Scientist: The target is Sporulation protein from Bacillaceae, and the binder is an antibody Fv. What is the target's sequence?

Colleague: Target: MDVSLRYLLESLSNYIDDDEEANEVYVKLKRNSFKNEKDFSKSLSTREIEKMNQIIKNEIHYANEENDEKRSKELNEVYENLF

Scientist: And the starting antibody?

Colleague: Starting heavy and light chains: VH: EVQLQESGPGLVKPSQSLSLTCTVTGYSSTSVYSSNWLRQLPGNKLEWMGYISSSGVTIYNPSLKRRISITRDTSKNQFFLQLNSVTTEDTATYYCARGSKDTFSFGEYWGQGTSVTVSS VL: DIQMTQTTSSLSASLGDRVTISCRASQDVYGFLNWYQQKPDGTVKLLIYYATRLQSGVPSRFSGSGSGTDYSLTISNLDQDDIATYFCQQDYSSVWTFGGGTKLEIK

This is the structural model for those sequences.
């Protein structure tokens, strides 16, 4: 699994109990062998992409509130590589 | 240094398609950074039109979704705007812009802008 | 869409002054708020990203502040080169939107 996809999977795991769309994407990512980020991105609807973008930006916000610059940069790279 | 330059026709007739090219030079690759199109309508109204991401995902402003297409040619380090079925309301200055990996911004670098008039 | 409002469309000030340009979002943008400068010739430059962070190469007399729905750009020690229109822009949502701009003139 690609590094960016692993970071996304980890971020999604925090939302699977409370967000049905996040859980659906988490299950899709975990149950399927995507070759790369492009193949995964192509599997998503516009609504799923928008939900993933929102989750990543919320996680960036939380990382910045905690002054975790490394985490913030990693999360921004997930956003730019996937979306 | 990164440079973006818009090119294309300055005059388009109503109902035709508007096609623009953004050429990127310097430390910038359309396969690494997001590539954005924007326009400035009369009255200083800036509108983000859409982007193509480094992974090839496109997101368009819903106001334009049925008429807009953004594509790229990574071998030439270029990306393209096509806006179909134009009207005089599409008269604007069009900009291309590159996103950033470090600043959370789509518009770290902008082209100079190109004026497009839609008129009979 | 998140609406961005700059209620002051034009502002006149003197060289050396300190001015503040305001921007309000219709909902929380969580600091995902940028400021751009558009010179009279139409060229656009990023000044501030993520509400408070100064873009490389931008003079430190520019600063950003705010949180939630209320954000500001402050320009200290106004210079002739500051004649421009200033735009705020949010990139929190998937549809990025701009304020209407504030034109700064030096009298």
């Amino acid at each position: 699994m690609d590094v960016s996809l692993r970071y996304l999977l980890e971020s999604l795991s925090n939302y699977i109990d409370d967000d049905e769309e996040a859980n659906e994407v988490y299950v899709k990512l975990k149950r399927n062998s995507f070759k790369n980020e492009k193949d995964f991105s192509k599997s998503l609807s516009t609504r799923e992409i928008e939900k993933m973008n929102q989750i990543i930006k919320n996680e960036i916000h939380y990382a910045n509130e905690e002054n975790d610059e490394k985490r913030s940069k990693e999360l921004n790279e997930v956003y730019e590589n996937l979306f | 240094e990164v440079q973006l330059q818009e090119s294309g026709p300055g005059l388009v007739k109503p109902s035709q398609s508007l096609s623009l090219t953004c050429t990127v030079t310097g430390y910038s690759s359309t396969s690494v950074y997001s590539s954005n199109w924007l326009r400035q309508l009369p009255g200083n109204k800036l509108e983000w039109m859409g982007y193509i991401s480094s992974s090839g995902v496109t997101i368009y402003n819903p106001s334009l979704k049925r008429r807009i297409s953004i594509t790229r040619d990574t071998s030439k380090n270029q990306f393209f705007l096509q806006l179909n079925s134009v009207t005089t309301e599409d008269t604007a200055t069009y900009y291309c812009a590159r996103g950033s990996k470090d600043t959370f911004s789509f518009g770290e670098y902008w082209g100079q802008g190109t004026s497009v008039t839609v008129s009979s | 869409d998140i609406q961005m409002t700059q209620t002051t469309s034009s502002l006149s000030a003197s060289l050396g002054d300190r001015v503040t340009i305001s921007c309000r979002a219709s909902q929380d943008v969580y600091g995902f708020l940028n400021w751009y400068q558009q010179k009279p010739d139409g060229t656009v430059k990023l000044l501030i990203y993520y509400a408070t962070r100064l873009q490389s190469g931008v003079p430190s007399r520019f600063s950003g502040s705010g949180s939630g729905t209320d954000y500001s750009l402050t320009i200290s020690n106004l210079d002739q080169d500051d004649i421009a229109t200033y735009f705020c822009q949010q990139d929190y949502s998937s549809v990025w939107t701009f304020g209407g701009g504030t034109k700064l003139e030096i009298k």

Structures and outcomes here are all computed; no assay has tested whether anything binds.

Scientist: The first trial makes one mutation, light F32->W in CDR-L1. What happens?

Colleague: The modelled interaction is essentially unchanged, so the starting antibody stays the working design. Numbering runs sequentially along each chain. Light F32 packs against the target's K57 and I60; W32 does too, and adds a side-chain hydrogen bond to K57's backbone. Elsewhere, heavy K101 loses its backbone hydrogen bond to target N76, which may offset the gain.

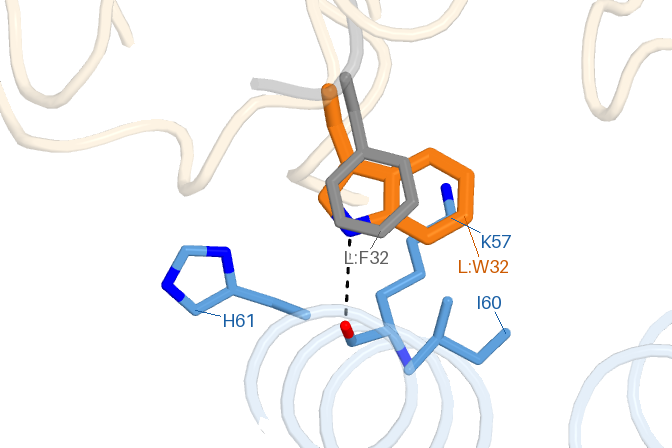
Light F32->W with target residues K57, I60 and H61; the old side chain is gray, the new one orange and the target blue. The close-ups each come from a single predicted structure, whose polar contacts are dashed; a bond that most other predictions lack is treated as absent in the text.

Scientist: Next is light S94->T, in CDR-L3.

Colleague: This one is predicted to boost binding, and T94 enters the working design. S94 touches only the target's E50, whereas T94 reaches both E50 and N53. Threonine's extra methyl group probably helps it cover more surface while staying small. Nearby, light Y92 swaps its contacts with target Q54 for a backbone hydrogen bond to N53.

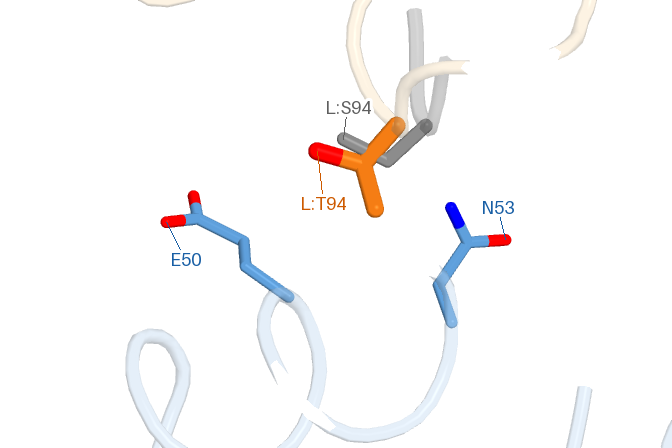
Light S94->T beside target residues E50 and N53.

Scientist: Now three mutations together: heavy S55->M and V57->L in CDR-H2, with light F32->D. How do they fare?

Colleague: Much weaker modelled interaction, so all three are dropped. Before the change, heavy S55 hydrogen-bonds to the backbone of target L82, V57 packs on target S41 and I49, and light F32 covers K57 and I60. Afterwards the model can't place the antibody reliably, so there are no new contacts to compare. Swapping an aromatic ring for a charged aspartate at light 32 may hurt, but the trial can't separate the three.

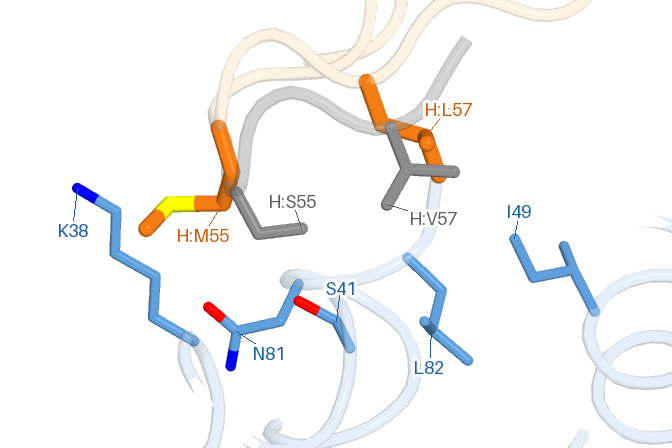
Heavy S55->M and V57->L with target residues K38, S41, I49, N81 and L82.

Scientist: What about heavy S55->V with light F32->Y and light Y50->W?

Colleague: Binding is again predicted to diminish sharply, and the working design stands. Valine can't make the side-chain hydrogen bond that S55 gives to L82's backbone, and light Y50, in CDR-L2, normally hydrogen-bonds to target N64. The prediction settles on no dependable arrangement for the mutant, so blame can't be assigned among the three.

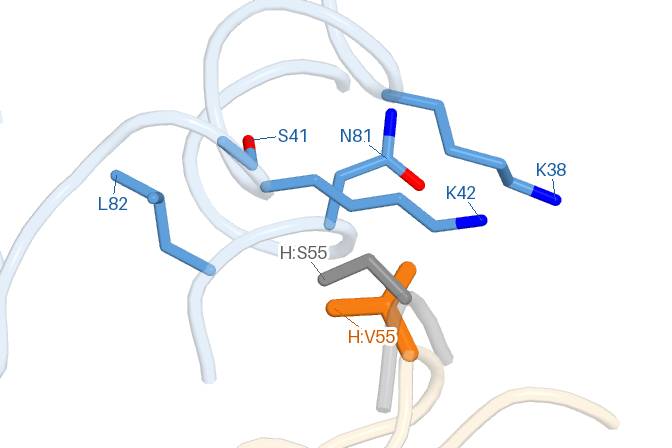
Heavy S55->V with target residues K38, S41, K42, N81 and L82.

Scientist: Heavy S55->F together with heavy K101->L, in CDR-H3?

Colleague: A large predicted loss; neither mutation is kept. S55 packs on target K38 as well as bonding to L82, and K101 makes a backbone hydrogen bond to target N76. With both replaced, the binding position becomes uncertain. Phenylalanine lacks serine's hydroxyl, which may matter, but this pair alone doesn't show which change does the damage.

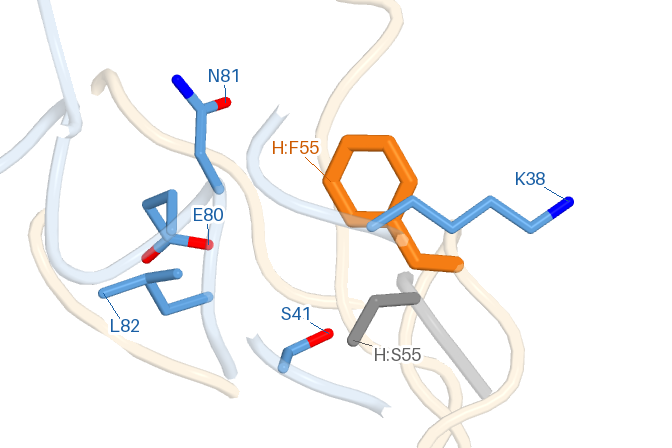
Heavy S55->F with target residues K38, S41, E80, N81 and L82.

Scientist: And heavy S55->R with light Y92->R?

Colleague: The modelled interaction gets far weaker, and the working design is unchanged. Light Y92 sits in CDR-L3, packing on target K57 and hydrogen-bonding to N58 and N53. Both arginines would start near target lysines, K38 for heavy 55 and K57 for light 92, so repulsion between like charges is a plausible cause. No trustworthy mutant arrangement exists to confirm it.

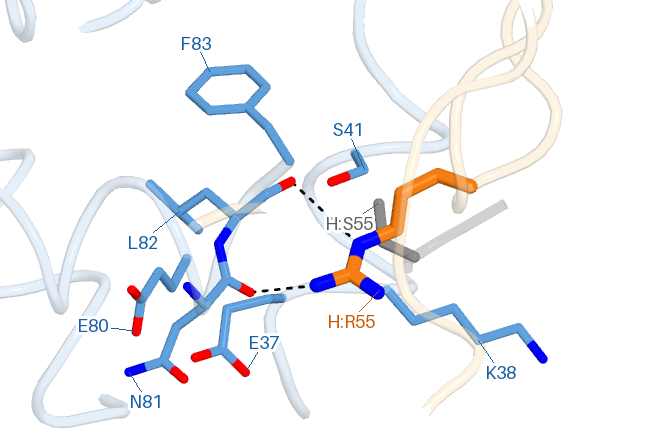
Heavy S55->R with target residues E37, K38, S41, E80, N81, L82 and F83.

Scientist: Heavy K101->L now comes alone. Does it matter?

Colleague: It does: binding is predicted to diminish, though less drastically than when S55->F accompanies it. K101 stays. L101 rests on the target's E80 but loses the backbone bond to N76, and heavy S54 and S55 lose their hydrogen bonds to the backbones of E80 and L82. Leucine also gives up a positive charge beside acidic E80, a likely contributor.

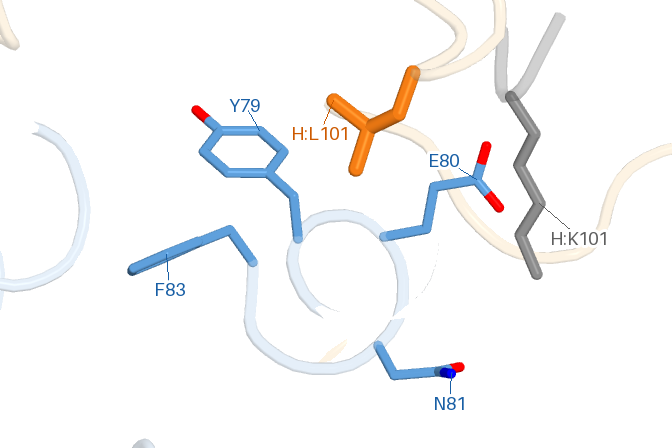
Heavy K101->L with target residues Y79, E80, N81 and F83.

Scientist: Three at once: heavy S54->K, heavy V57->I and light Y30->L.

Colleague: The modelled interaction gets stronger, and all three join the working design. I57 keeps V57's packing on target S41 and I49. L30 keeps the backbone hydrogen bond and packing to target H61 and adds packing on N58. K54, however, has only slight contact with E80, N81 and F83, having lost S54's bond to E80's backbone. The added light-chain packing may help, but the credit belongs to the set.

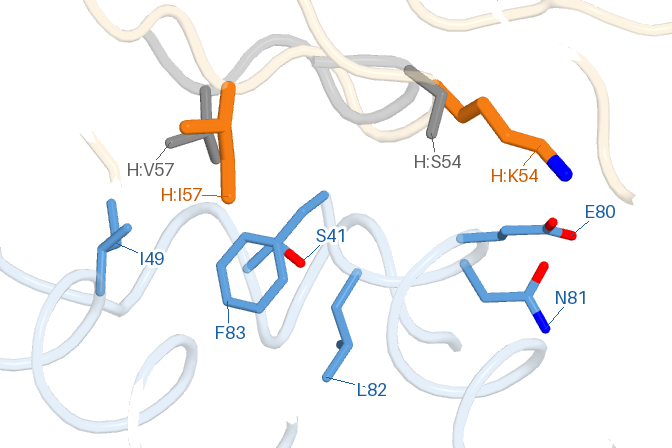
Heavy S54->K and V57->I with target residues S41, I49, E80, N81, L82 and F83.

Scientist: Heavy S55->F returns, this time with heavy F104->D in CDR-H3.

Colleague: Weaker in prediction, so neither is carried forward. F55 spreads over the target's E37, K38 and S41, but S55's hydrogen bond to L82's backbone is gone. D104 makes only marginal contact where F104 packed on I60 and N76. K54 does gain a bond to E80's backbone, and K101 packs on E80, yet these gains don't rescue the pair.

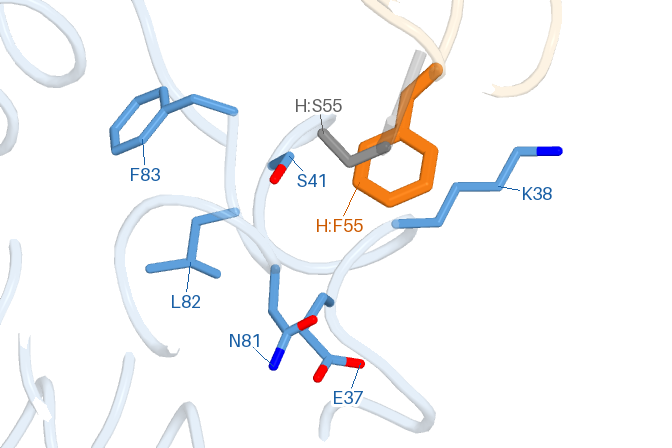
Heavy S55->F with target residues E37, K38, S41, N81, L82 and F83.

Scientist: Light F32->L, by itself?

Colleague: Severely weakened in the model, so F32 remains. The phenylalanine packs on target K57 and I60; with leucine, no reliable placement emerges. Leucine is hydrophobic too, so greasiness alone seems not to be enough. The flat aromatic ring is probably what this spot needs, which agrees with tryptophan being tolerated here.

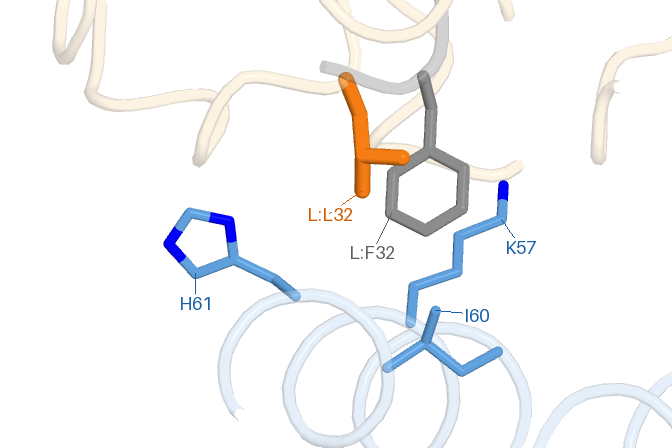
Light F32->L with target residues K57, I60 and H61.

Scientist: Heavy Y51->F, in CDR-H2, with light L30->I?

Colleague: No real change is predicted, and the working design keeps Y51 and L30. Heavy 51 touches the target only lightly, near F83, with either residue. I30 still packs on N58 and H61, although the backbone bond to H61 disappears. Similar size and hydrophobicity probably explain why isoleucine substitutes so easily.

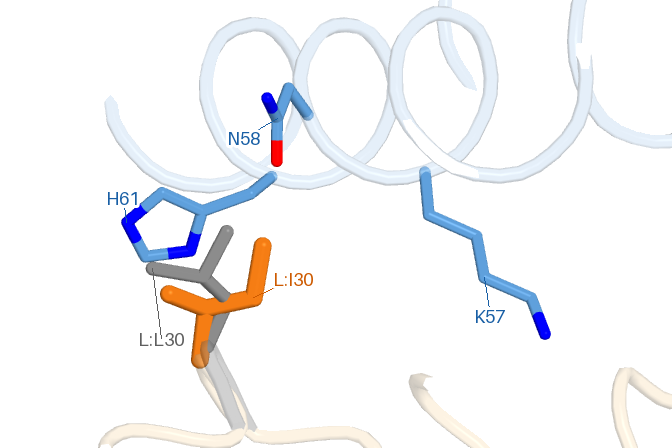
Light L30->I with target residues K57, N58 and H61.

Scientist: Then heavy Y51->S with light F32->Y.

Colleague: Binding is predicted to hold level, so nothing is adopted. S51 has no lasting contact with the target, suggesting that heavy 51 contributes little. Y32 still packs on target K57 and gains a side-chain hydrogen bond to its backbone, while losing I60. Tyrosine therefore looks tolerable at light 32, as another aromatic residue.

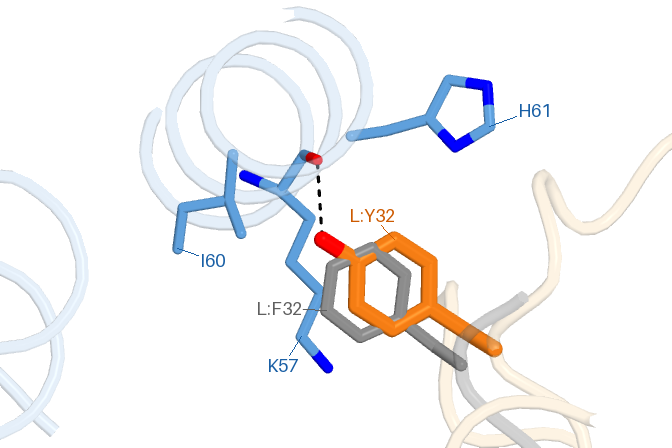
Light F32->Y with target residues K57, I60 and H61.

Scientist: Heavy F104->D on its own?

Colleague: About even with the working design, which keeps F104. D104 gives up packing on target I60 and N76 and sits near E80, another negative charge. That looks unfavorable, yet the prediction barely responds, and the contacts don't clearly say why. It does imply that F104->D alone doesn't explain the loss seen when it was paired with S55->F.

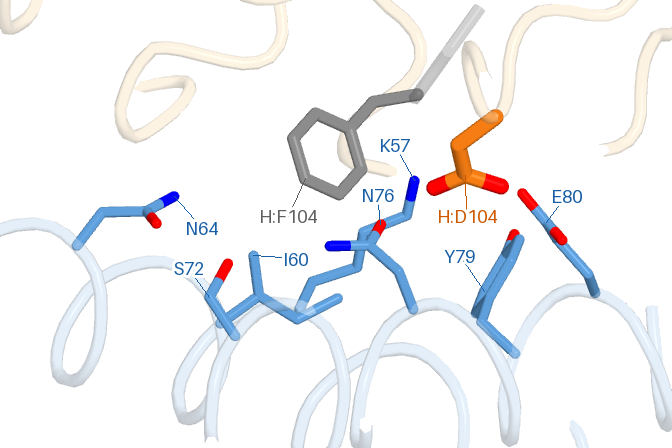
Heavy F104->D with target residues K57, I60, N64, S72, N76, Y79 and E80.

Scientist: Another three: heavy K101->Y, heavy D102->Y and light Y50->F.

Colleague: Predicted binding drops steeply, and all three are left out. Y101 only grazes the target's N76 and E80, while Y102 packs on K73. F50 still packs on N64 but can't form the hydrogen bond, because phenylalanine has no hydroxyl. That lost bond is one plausible cause among three mutations.

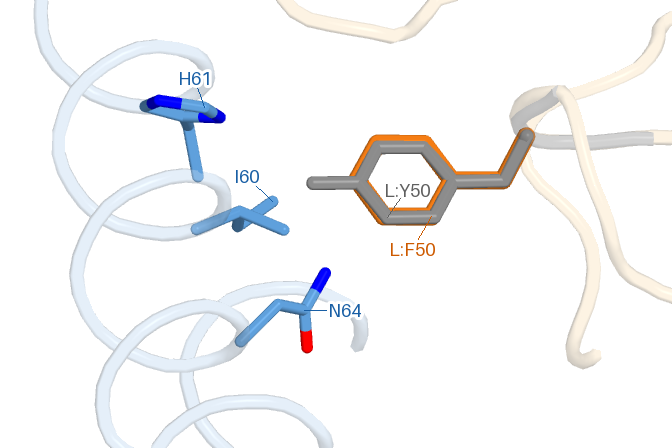
Light Y50->F with target residues I60, H61 and N64.

Scientist: What does heavy I57->D do?

Colleague: It weakens the modelled interaction, so I57 stays. D57 gains a hydrogen bond to target S41 but loses the packing on S41 and I49, and S55's bond to L82's backbone goes as well. A charged side chain is probably a poor match for hydrophobic I49.

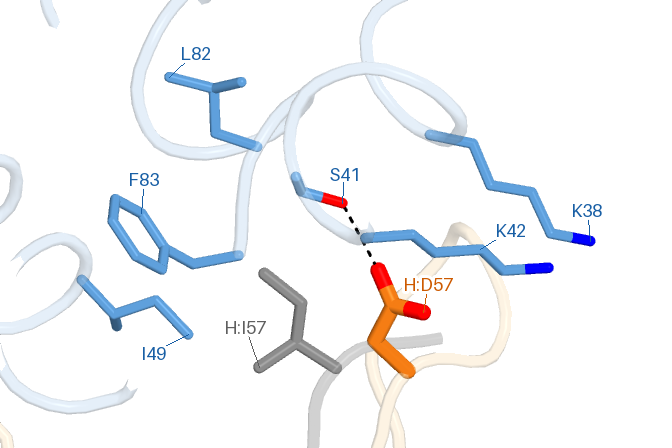
Heavy I57->D with target residues K38, S41, K42, I49, L82 and F83.

Scientist: Three light-chain mutations: L30->Y, Y50->F and S93->N.

Colleague: Far weaker by prediction; none is kept. Y30 simply restores the starting residue, so it seems unlikely to account for so large a drop alone. F50 again removes the hydroxyl that bonds to target N64, while S93 barely contacts N53 to begin with. The mutant's position is too uncertain to settle the cause.

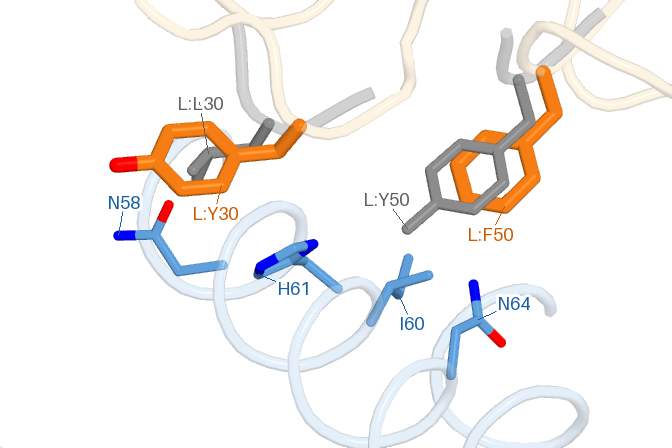
Light L30->Y and Y50->F with target residues N58, I60, H61 and N64.

Scientist: Light T94->Y?

Colleague: This is predicted to diminish binding, and T94 remains. Y94 still packs on target E50 but loses N53. The larger ring probably fits less well than compact threonine.

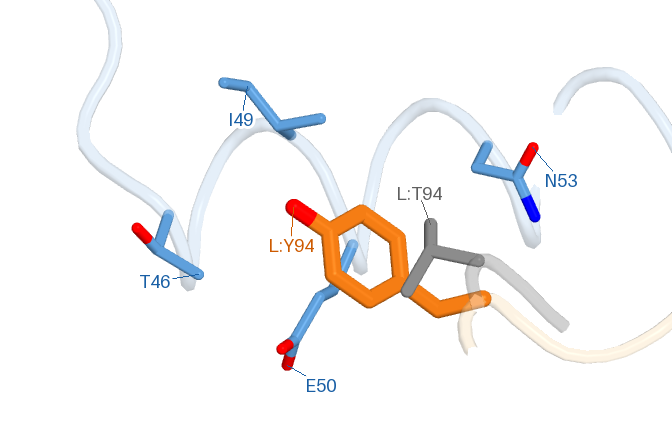
Light T94->Y with target residues T46, I49, E50 and N53.

Scientist: Heavy S55->Y with heavy D102->G, in CDR-H3?

Colleague: The pair is predicted to boost binding, and both enter the working design. Y55 packs on target K38, S41, N81 and L82, and its side chain hydrogen-bonds to N81's backbone. Tyrosine likely helps by pairing a broad ring with a hydroxyl, which phenylalanine lacks. G102 touches the target only lightly, but its share is untested. Some contacts are lost, including I57 with I49.

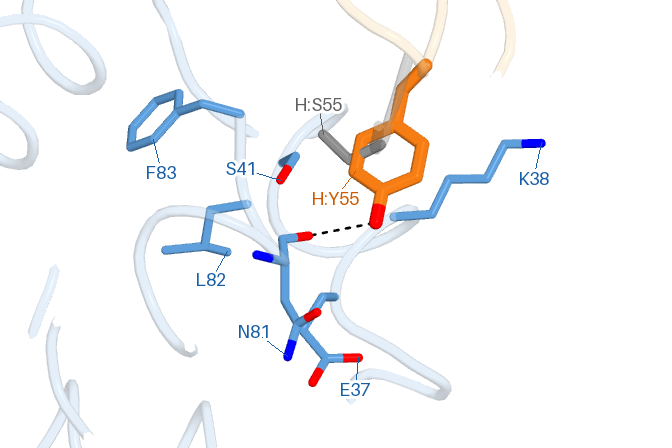
Heavy S55->Y with target residues E37, K38, S41, N81, L82 and F83.

Scientist: Which antibody comes out best overall?

Colleague: The current working design, with heavy K54, Y55, I57 and G102 and light L30 and T94. Its modelled interaction is much stronger than the starting antibody's, though confidence in the interface is only moderate.

Best heavy and light chains: VH: EVQLQESGPGLVKPSQSLSLTCTVTGYSSTSVYSSNWLRQLPGNKLEWMGYISKYGITIYNPSLKRRISITRDTSKNQFFLQLNSVTTEDTATYYCARGSKGTFSFGEYWGQGTSVTVSS VL: DIQMTQTTSSLSASLGDRVTISCRASQDVLGFLNWYQQKPDGTVKLLIYYATRLQSGVPSRFSGSGSGTDYSLTISNLDQDDIATYFCQQDYSTVWTFGGGTKLEIK

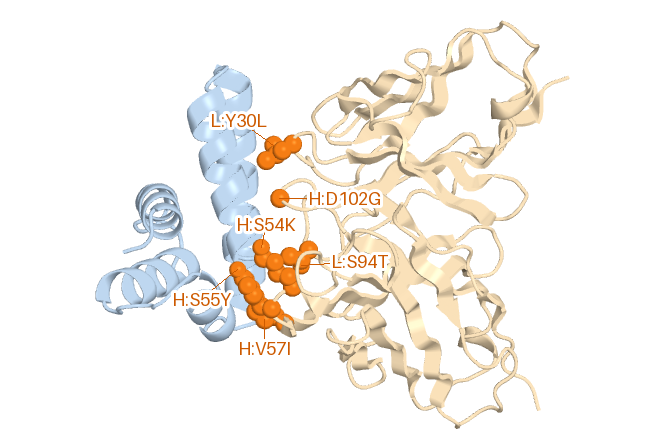
The whole final complex, with the target pale blue, the antibody pale orange and the side chains that differ from the start as orange spheres.

Scientist: So what does this target want from a binder?

Colleague: The predictions favor an aromatic residue at light 32, over K57 and I60: tryptophan is tolerated, tyrosine appears to be, and leucine is not. At light 94 they favor small threonine, against E50 and N53, over serine or bulky tyrosine. Light 30 suits leucine or isoleucine beside N58 and H61. Light Y50 is best left alone, since its hydroxyl bonds to N64 and every trial replacing it fares badly, always in company.

On the heavy chain, position 55 favors tyrosine, which combines packing with a hydrogen bond; methionine, valine, phenylalanine and arginine all appear in weaker combinations. Position 57 favors a hydrophobic residue such as isoleucine and disfavors aspartate. K101 should keep its positive charge near E80, where the final model shows a salt bridge. K54 and G102 arrived only in groups, so their individual value remains open, while heavy 51 and 104 seem to leave more freedom.